A minibinder for a Neglectibacter metal-dependent transcriptional regulator

The starting design is an 88-residue minibinder that rests its first and fourth helices against a metal-dependent transcriptional regulator from Neglectibacter. All structures and outcomes here reflect a computed picture of the interface, and none is a laboratory measurement.

Target sequence: MDLLQAGGGNLDKEGFYTLKGYTMMEHGLITSSMEDYLEMICRMSEQSKVVRISSLAQALHVKPPSASKMAGNLRAQELIEFPRYGYITLTPMGKKLGEYLVQRHETIGRLLCLINGTQDELEEVEKIEHFLSPRTVLNIRKFLEQQEKK

Starting design: VLDAVIWYANLTANSKDPEFRRDTRALRRRLRKAKTRKAQKAAARRFLKALEKLLKKRKKEGLKSAAFKELIGNMELFRRITKAFIRS

A model of the two together, with the target as the first chain:
Amino acid sequence: MDLLQAGGGNLDKEGFYTLKGYTMMEHGLITSSMEDYLEMICRMSEQSKVVRISSLAQALHVKPPSASKMAGNLRAQELIEFPRYGYITLTPMGKKLGEYLVQRHETIGRLLCLINGTQDELEEVEKIEHFLSPRTVLNIRKFLEQQEKK
Amino acid sequence: VLDAVIWYANLTANSKDPEFRRDTRALRRRLRKAKTRKAQKAAARRFLKALEKLLKKRKKEGLKSAAFKELIGNMELFRRITKAFIRS
């Protein structure tokens, strides 16, 4: 895991984008709303090859002008490509950060389900996930792995 | 669930926030001495009261930095873990 240690003799492009994405989150360059949008784009991309503003707006339960504005913000941060020709795609950095955000949601959900004895904690995850640092998320994952070894 | 309380207390025992650090370290000391589940839950309840008071105080201060948001997030997660242990 190179989240805590970026150094080493063998850097790859995916590792670099992951580090840069975490730094952007730590410095507040990506808002909680931007995170929600990027996470949704990532999930939709995994299920479908095409992400349109209308589909994104519907999935997030917002009006299309709001979705279009936020897509512009994500494009300005080089997390997506949003050409006039219609479809949203993830940049390499957007994909890595989006995958992290999906993993963050799932990791926090696993912890809350474990401690509460439940099968789903979606609402509680959404309340806290934007405030937890990547380091904390990594430590949660390590804790969960240790619990599975018992 | 006690394992989660202990784990997170260790994770946050060196918090840069002196009041959160103090309260977390007090929880660890009380848990080390607690010999029964009842005593462990009493320690957790004492910590939860201190944590909720501190969380209200910090939110009232209204800081906007990334470090402050992370502090609030860590405290909110610990509150949920602690409540879950008390209820277990």

Mutations are always in the binder, and residues numbered above 88 always belong to the target. On binder helix 1, Asp3 forms a salt bridge with Lys150, Ala4 meets Phe143, Trp7 lies against Asn139, Ile140 and Phe143, and Leu11 touches Asn139. On binder helix 4, Lys69 rests on Phe131, Glu70 hydrogen-bonds to Ser133, Leu77 meets Leu111, and Arg80 pairs with Glu124 while leaning on Ile128. Binder Val1, Ile81 and Ala84 gather around Ile115. Each variant is made from, and compared with, the baseline: the best design so far.

Q: What follows from mutating aspartate 3 to tyrosine, tyrosine 8 to glutamine and isoleucine 81 to methionine?

A: The variant is predicted to bind far worse. It cannot be placed reliably, so its contacts are unknown. Losing the Lys150 salt bridge may matter, as may altering Ile81 against Ile115 or Tyr8 near Thr136.

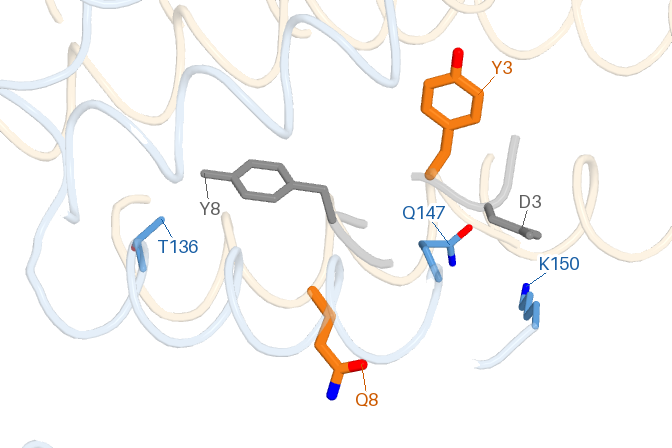
Aspartate 3 to tyrosine and tyrosine 8 to glutamine are overlaid on the earlier pose, with old side chains gray, new ones orange, and target Thr136, Gln147 and Lys150 blue. Here and below, any dashes link polar atoms that lie close in one sampled model; a bond that most other predictions lack is treated as absent in the text.

Q: How does alanine 84 to leucine fare?

A: Predicted binding is much worse. Ala84 sits against Ile115, and with leucine no dependable arrangement emerges, suggesting little room for a larger side chain.

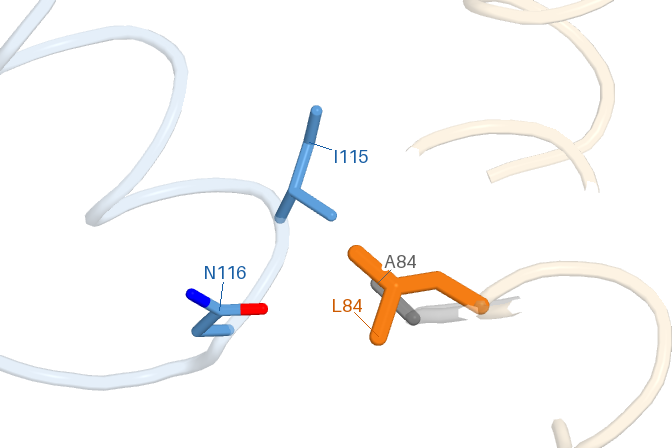
Alanine 84 to leucine is shown with target Ile115 and Asn116.

Q: What about tryptophan 7 to histidine, arginine 80 to histidine and isoleucine 81 to leucine?

A: This combination is predicted to bind far worse, and its position is uncertain. Histidine offers Ile140 and Phe143 less nonpolar surface than tryptophan and, being mostly neutral, is a poor salt-bridge partner for Glu124. Any of the mutations could be responsible.

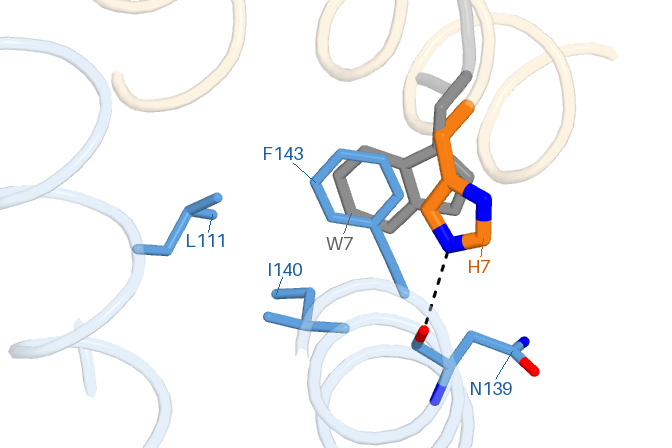
Tryptophan 7 to histidine appears beside target Leu111, Asn139, Ile140 and Phe143.

Q: What does alanine 4 to isoleucine do?

A: It makes predicted binding far worse and leaves the docking unresolved. Alanine's methyl group fits against Phe143, where a bulky, branched replacement probably crowds the interface.

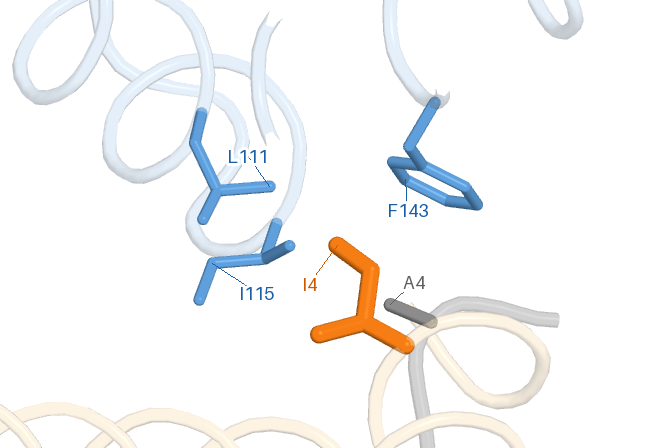
Alanine 4 to isoleucine is overlaid on the earlier pose near target Leu111, Ile115 and Phe143.

Q: What comes of alanine 4 to phenylalanine, leucine 11 to histidine and lysine 69 to phenylalanine?

A: The design is predicted to bind much worse, with no trustworthy placement. Crowding at position 4 would again fit, although the residues facing Asn139 and Phe131 change too.

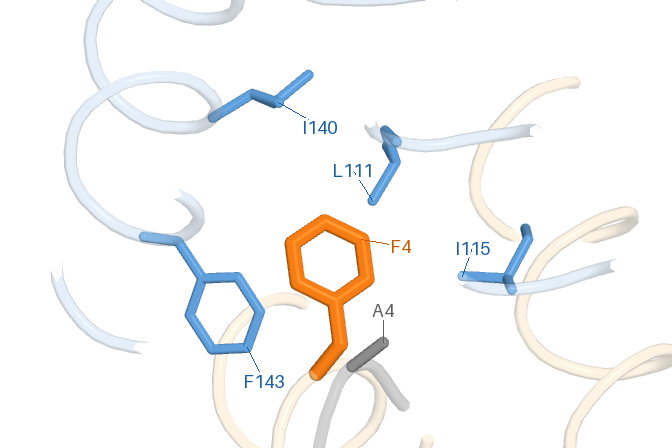
Alanine 4 to phenylalanine is drawn with target Leu111, Ile115, Ile140 and Phe143.

Q: How does glutamate 70 to tyrosine fare?

A: It is predicted to bind better, and Tyr70 enters the baseline. Glutamate's hydrogen bond to Ser133 disappears, but the tyrosine lies along Phe131, Leu132 and Ser133. Covering this partly nonpolar target loop with a ring appears to outweigh the lost bond.

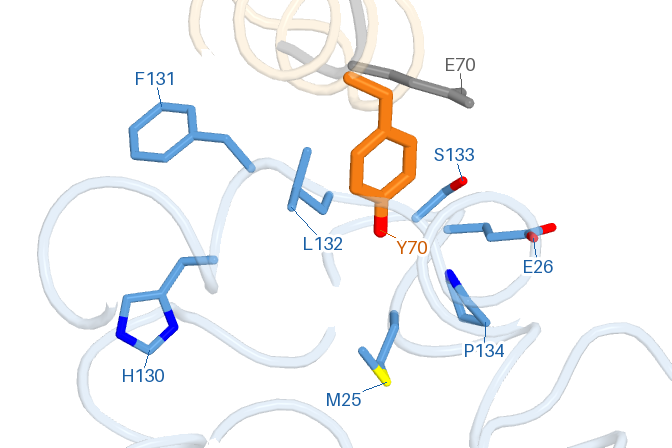
Glutamate 70 to tyrosine is shown with target Met25, Glu26 and His130 through Pro134.

Q: What is the effect of tryptophan 7 to tyrosine?

A: Binding is predicted to be far worse. Tyrosine keeps contact with Asn139 and Phe143 and adds a hydrogen bond to the Asn139 backbone, but loses Ile140. The new bond apparently cannot make up for that nonpolar contact.

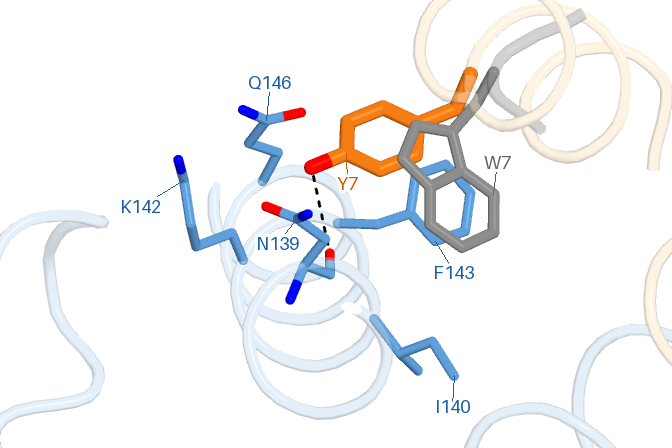
Tryptophan 7 to tyrosine appears with target Asn139, Ile140, Lys142, Phe143 and Gln146.

Q: What about tryptophan 7 to phenylalanine, arginine 25 to asparagine and arginine 80 to leucine?

A: The variant is predicted to bind better, and all three mutations join Tyr70 in the baseline. The nonpolar Phe7 ring retains Asn139, Ile140 and Phe143. Leu80 gives up arginine's salt bridge and Ile128 contact, only grazing Leu112, Ile115 and Glu124. Binder position 25 has no lasting contact before or after.

Elsewhere, Asp3 gains Phe143, Tyr8 gains Ile140 and Leu77 gains Ile128, while binder Asn74 loses a hydrogen bond to Thr136. The helices may settle more snugly on the nonpolar surface, but no single mutation can be credited.

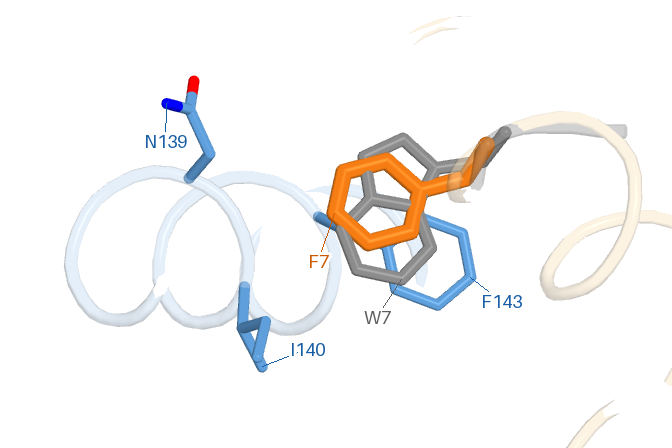
Tryptophan 7 to phenylalanine is drawn beside target Asn139, Ile140 and Phe143.

Q: What follows from phenylalanine 7 to histidine, tyrosine 70 to glutamine and isoleucine 81 to leucine?

A: Predicted binding is far worse, and the binder has no clear seat. The rings facing Ile140 and the Phe131 loop both give way to more polar groups, a plausible cause, though the change beside Ile115 may contribute.

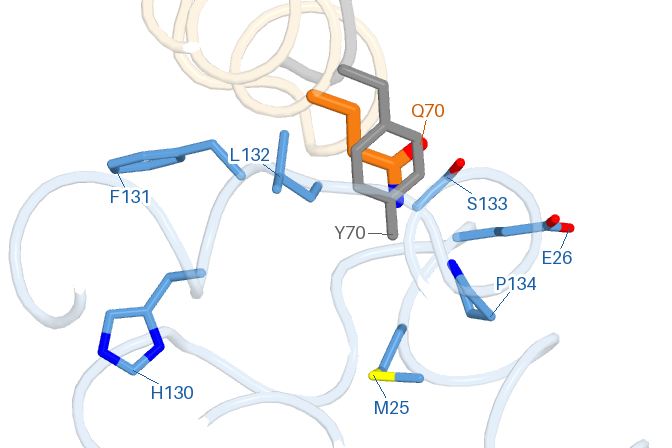
Tyrosine 70 to glutamine appears with target Met25, Glu26 and His130 through Pro134.

Q: How do phenylalanine 7 to methionine, tyrosine 70 to glutamate and leucine 80 to lysine fare?

A: Together they give a design predicted to bind much worse. Glu70 regains the Ser133 hydrogen bond and Lys80 forms a salt bridge with Glu124, but tyrosine's loop coverage is gone and Met7 keeps only Phe143. Binder Ala66 loses target Glu26 and Leu77 loses Leu132, while Tyr8 and Leu11 gain Thr136. The restored polar bonds seem a poor trade for the lost packing.

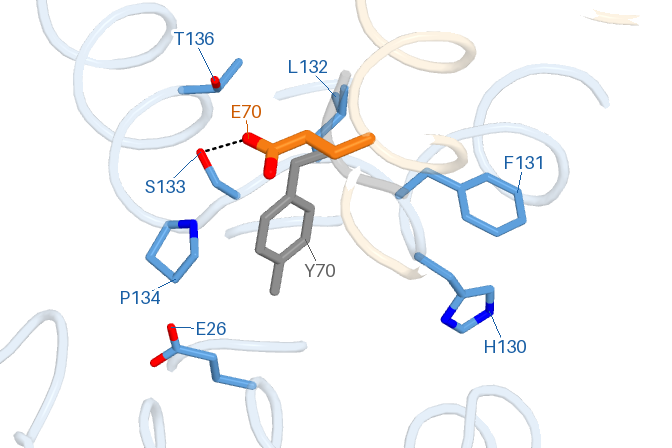
Tyrosine 70 to glutamate is shown with target Glu26, His130 through Pro134, and Thr136.

Q: What does asparagine 14 to aspartate do?

A: Predicted binding is about the same, so the baseline stands. This binder loop residue goes from no persistent contact to brushing Arg135, and Tyr8 gains Thr136. The opposite charges may meet too loosely to matter.

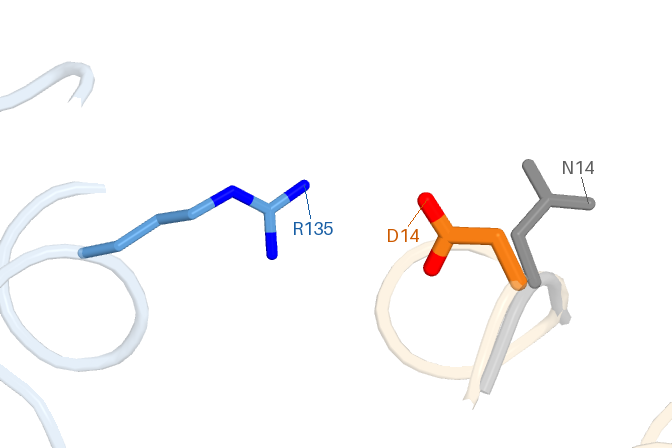
Asparagine 14 to aspartate is drawn beside target Arg135.

Q: What comes of alanine 50 to glutamine, serine 65 to proline and leucine 80 to isoleucine?

A: The variant is predicted to bind about as well and is not kept. Binder positions 50 and 65 make no stable target contact in either form. Ile80 rests more fully on Glu124, Tyr8 gains Thr136, and binder Lys69 hydrogen-bonds to the backbone of target Met25. Why these additions bring no benefit is unclear.

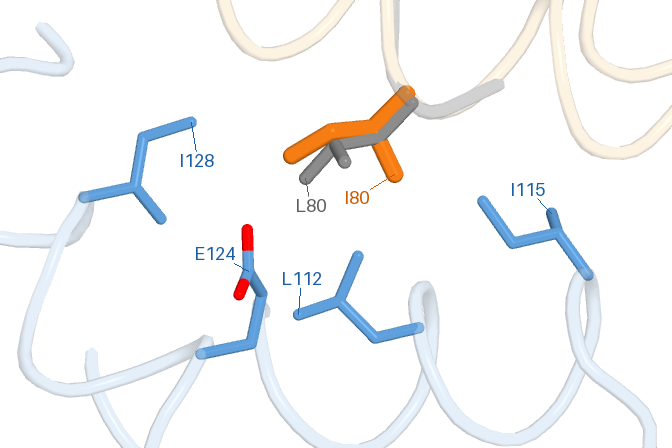
Leucine 80 to isoleucine appears with target Leu112, Ile115, Glu124 and Ile128.

Q: What is the effect of glutamate 76 to valine?

A: It leaves predicted binding essentially unchanged, and Glu76 stays. Valine sits against Ile128, which glutamate only skims. The nonpolar pairing is chemically reasonable but seems to add little.

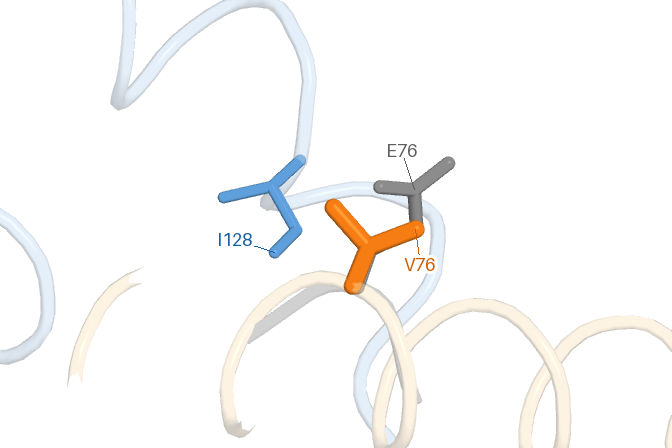
Glutamate 76 to valine is shown beside target Ile128.

Q: How does asparagine 74 to aspartate fare?

A: It is predicted to bind much like the baseline, which keeps Asn74. Asparagine lightly touches Phe131, Leu132 and Thr136, whereas aspartate hydrogen-bonds to Thr136, which Tyr8 also comes to rest on. The cost of partly burying a charge may offset the bond.

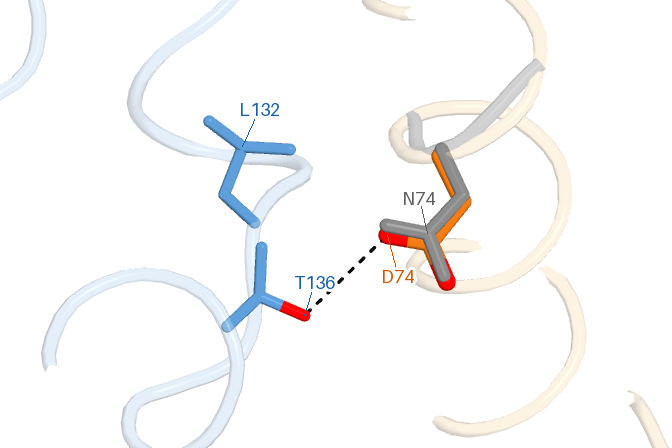
Asparagine 74 to aspartate is drawn with target Leu132 and Thr136.

Q: What about leucine 11 to asparagine, tyrosine 70 to histidine and asparagine 74 to leucine?

A: Far worse binding is predicted. Asn11 adds a hydrogen bond to Asn139, but His70 keeps only Ser133, and Leu74 merely skims Leu132 and Thr136. Phe7 loses Ile140, while Leu77 trades Ile128 and Leu132 for Ile140. Reduced nonpolar coverage is a likely cause, though the mutations' shares cannot be separated.

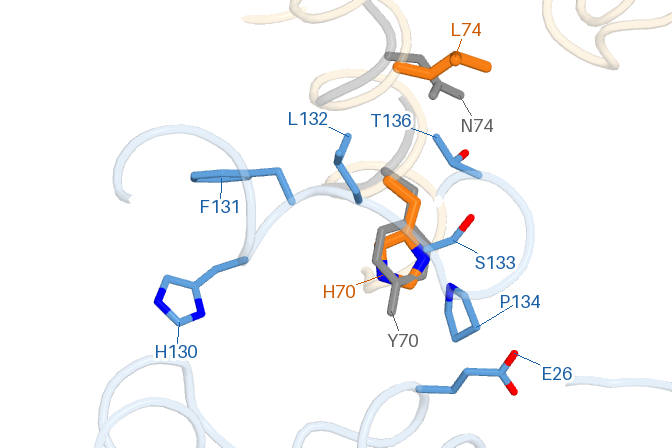
Tyrosine 70 to histidine and asparagine 74 to leucine appear with target Glu26, His130 through Pro134, and Thr136.

Q: What follows from leucine 77 to glycine, leucine 80 to tyrosine and isoleucine 81 to leucine?

A: The design is predicted to bind far worse and yields no reliable complex. Glycine removes the side chain spanning Leu111, Ile128 and Leu132 and tends to destabilize helices. The other mutations could also disturb the fit near Ile115.

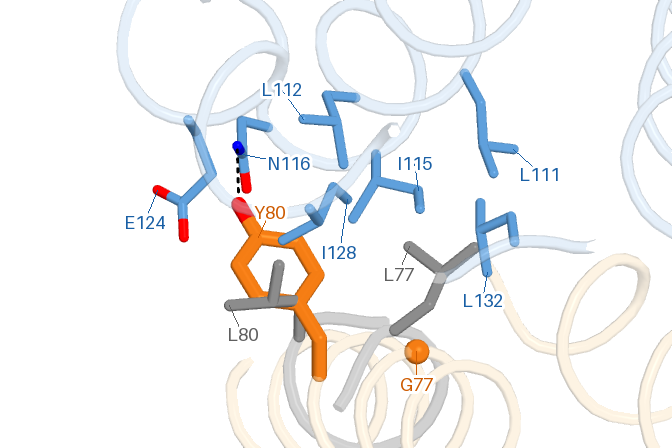
Leucine 80 to tyrosine and leucine 77 to glycine are shown with target residues including Leu111, Ile115, Glu124, Ile128 and Leu132.

Q: What does glycine 73 to valine do?

A: It makes predicted binding much worse. Valine presses on Ile128, Phe131 and Leu132, which glycine scarcely reaches, yet Tyr8 loses Ile140, Leu77 loses Ile128 and binder Ala66 loses target Glu26. The added bulk probably acts as a wedge, making local contact at the expense of the wider interface.

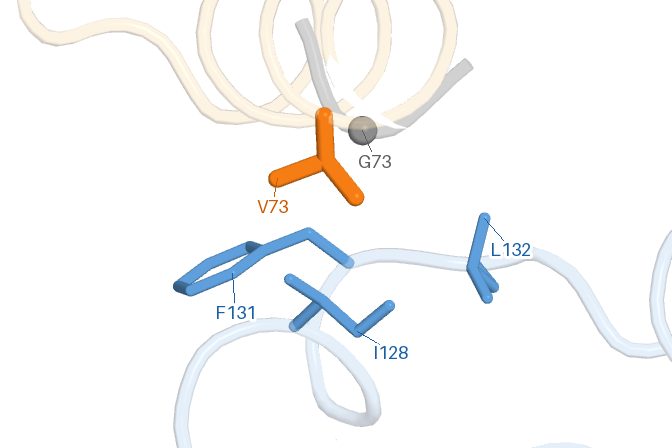
Glycine 73 to valine is drawn with target Ile128, Phe131 and Leu132.

Q: How do aspartate 3 to valine, glutamate 76 to histidine and leucine 80 to asparagine fare?

A: This variant is predicted to bind far worse, with its placement in doubt. Asp3 touches Phe143 and pairs with Lys150, and valine cannot supply that charge. The changes near Ile128 and Ile115 may also count.

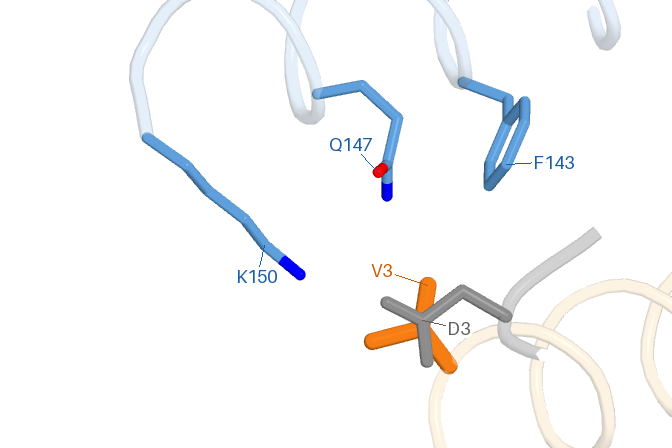
Aspartate 3 to valine is overlaid on the earlier pose beside target Phe143, Gln147 and Lys150.

Q: What comes of phenylalanine 7 to asparagine, asparagine 74 to isoleucine and isoleucine 81 to methionine?

A: Predicted binding is much worse, and no convincing docking emerges. Small, polar asparagine is unlikely to replace a ring against Ile140 and Phe143, but its effect cannot be separated from the changes near Leu132 and Ile115.

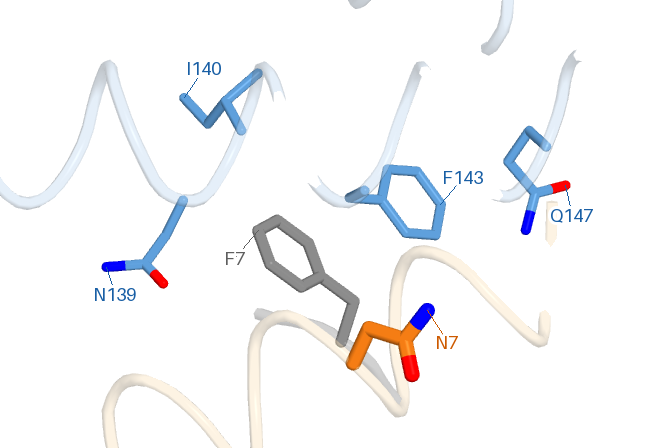
Phenylalanine 7 to asparagine is overlaid on the earlier pose with target Asn139, Ile140, Phe143 and Gln147.

The best design overall carries tryptophan 7 to phenylalanine, arginine 25 to asparagine, glutamate 70 to tyrosine and arginine 80 to leucine. It is predicted to bind far better than the start, with a confidently modelled interface.

Final design: VLDAVIFYANLTANSKDPEFRRDTNALRRRLRKAKTRKAQKAAARRFLKALEKLLKKRKKEGLKSAAFKYLIGNMELFRLITKAFIRS

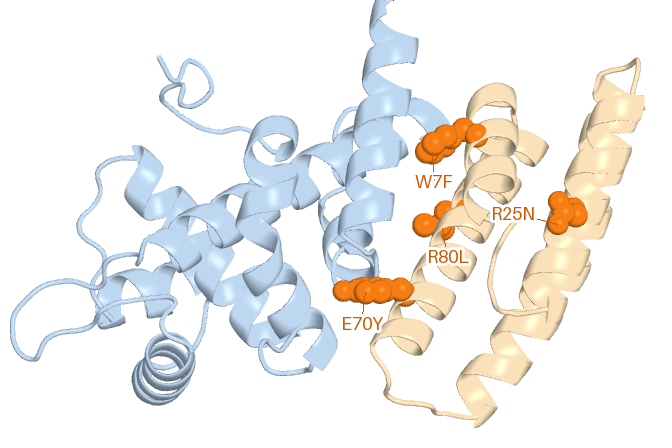
The whole final complex shows the target in pale blue, the binder in pale orange, and side chains that differ from the start as orange spheres.

Against this target, the predictions favor close nonpolar packing by binder helices 1 and 4. Position 70 does best with tyrosine spread over the target's Phe131 to Ser133 loop. Position 7 suits a ring that reaches Ile140 as well as Asn139 and Phe143, as phenylalanine and tryptophan do and tyrosine does not. Leu77 spans Leu111, Ile128 and Leu132, Ile81 meets Ile115, and Asp3 offers Lys150 a negative charge. These three appear worth keeping, although each is only ever changed alongside other residues. Position 80 accepts leucine or isoleucine and needs no salt bridge.

The predictions also favor small residues where the binder lies close to the target: Ala4, Gly73 and Ala84. They argue against adding bulk there, and against trading nonpolar coverage for a hydrogen bond or salt bridge. Extra contacts from binder positions 14, 74 and 76 bring no clear predicted gain.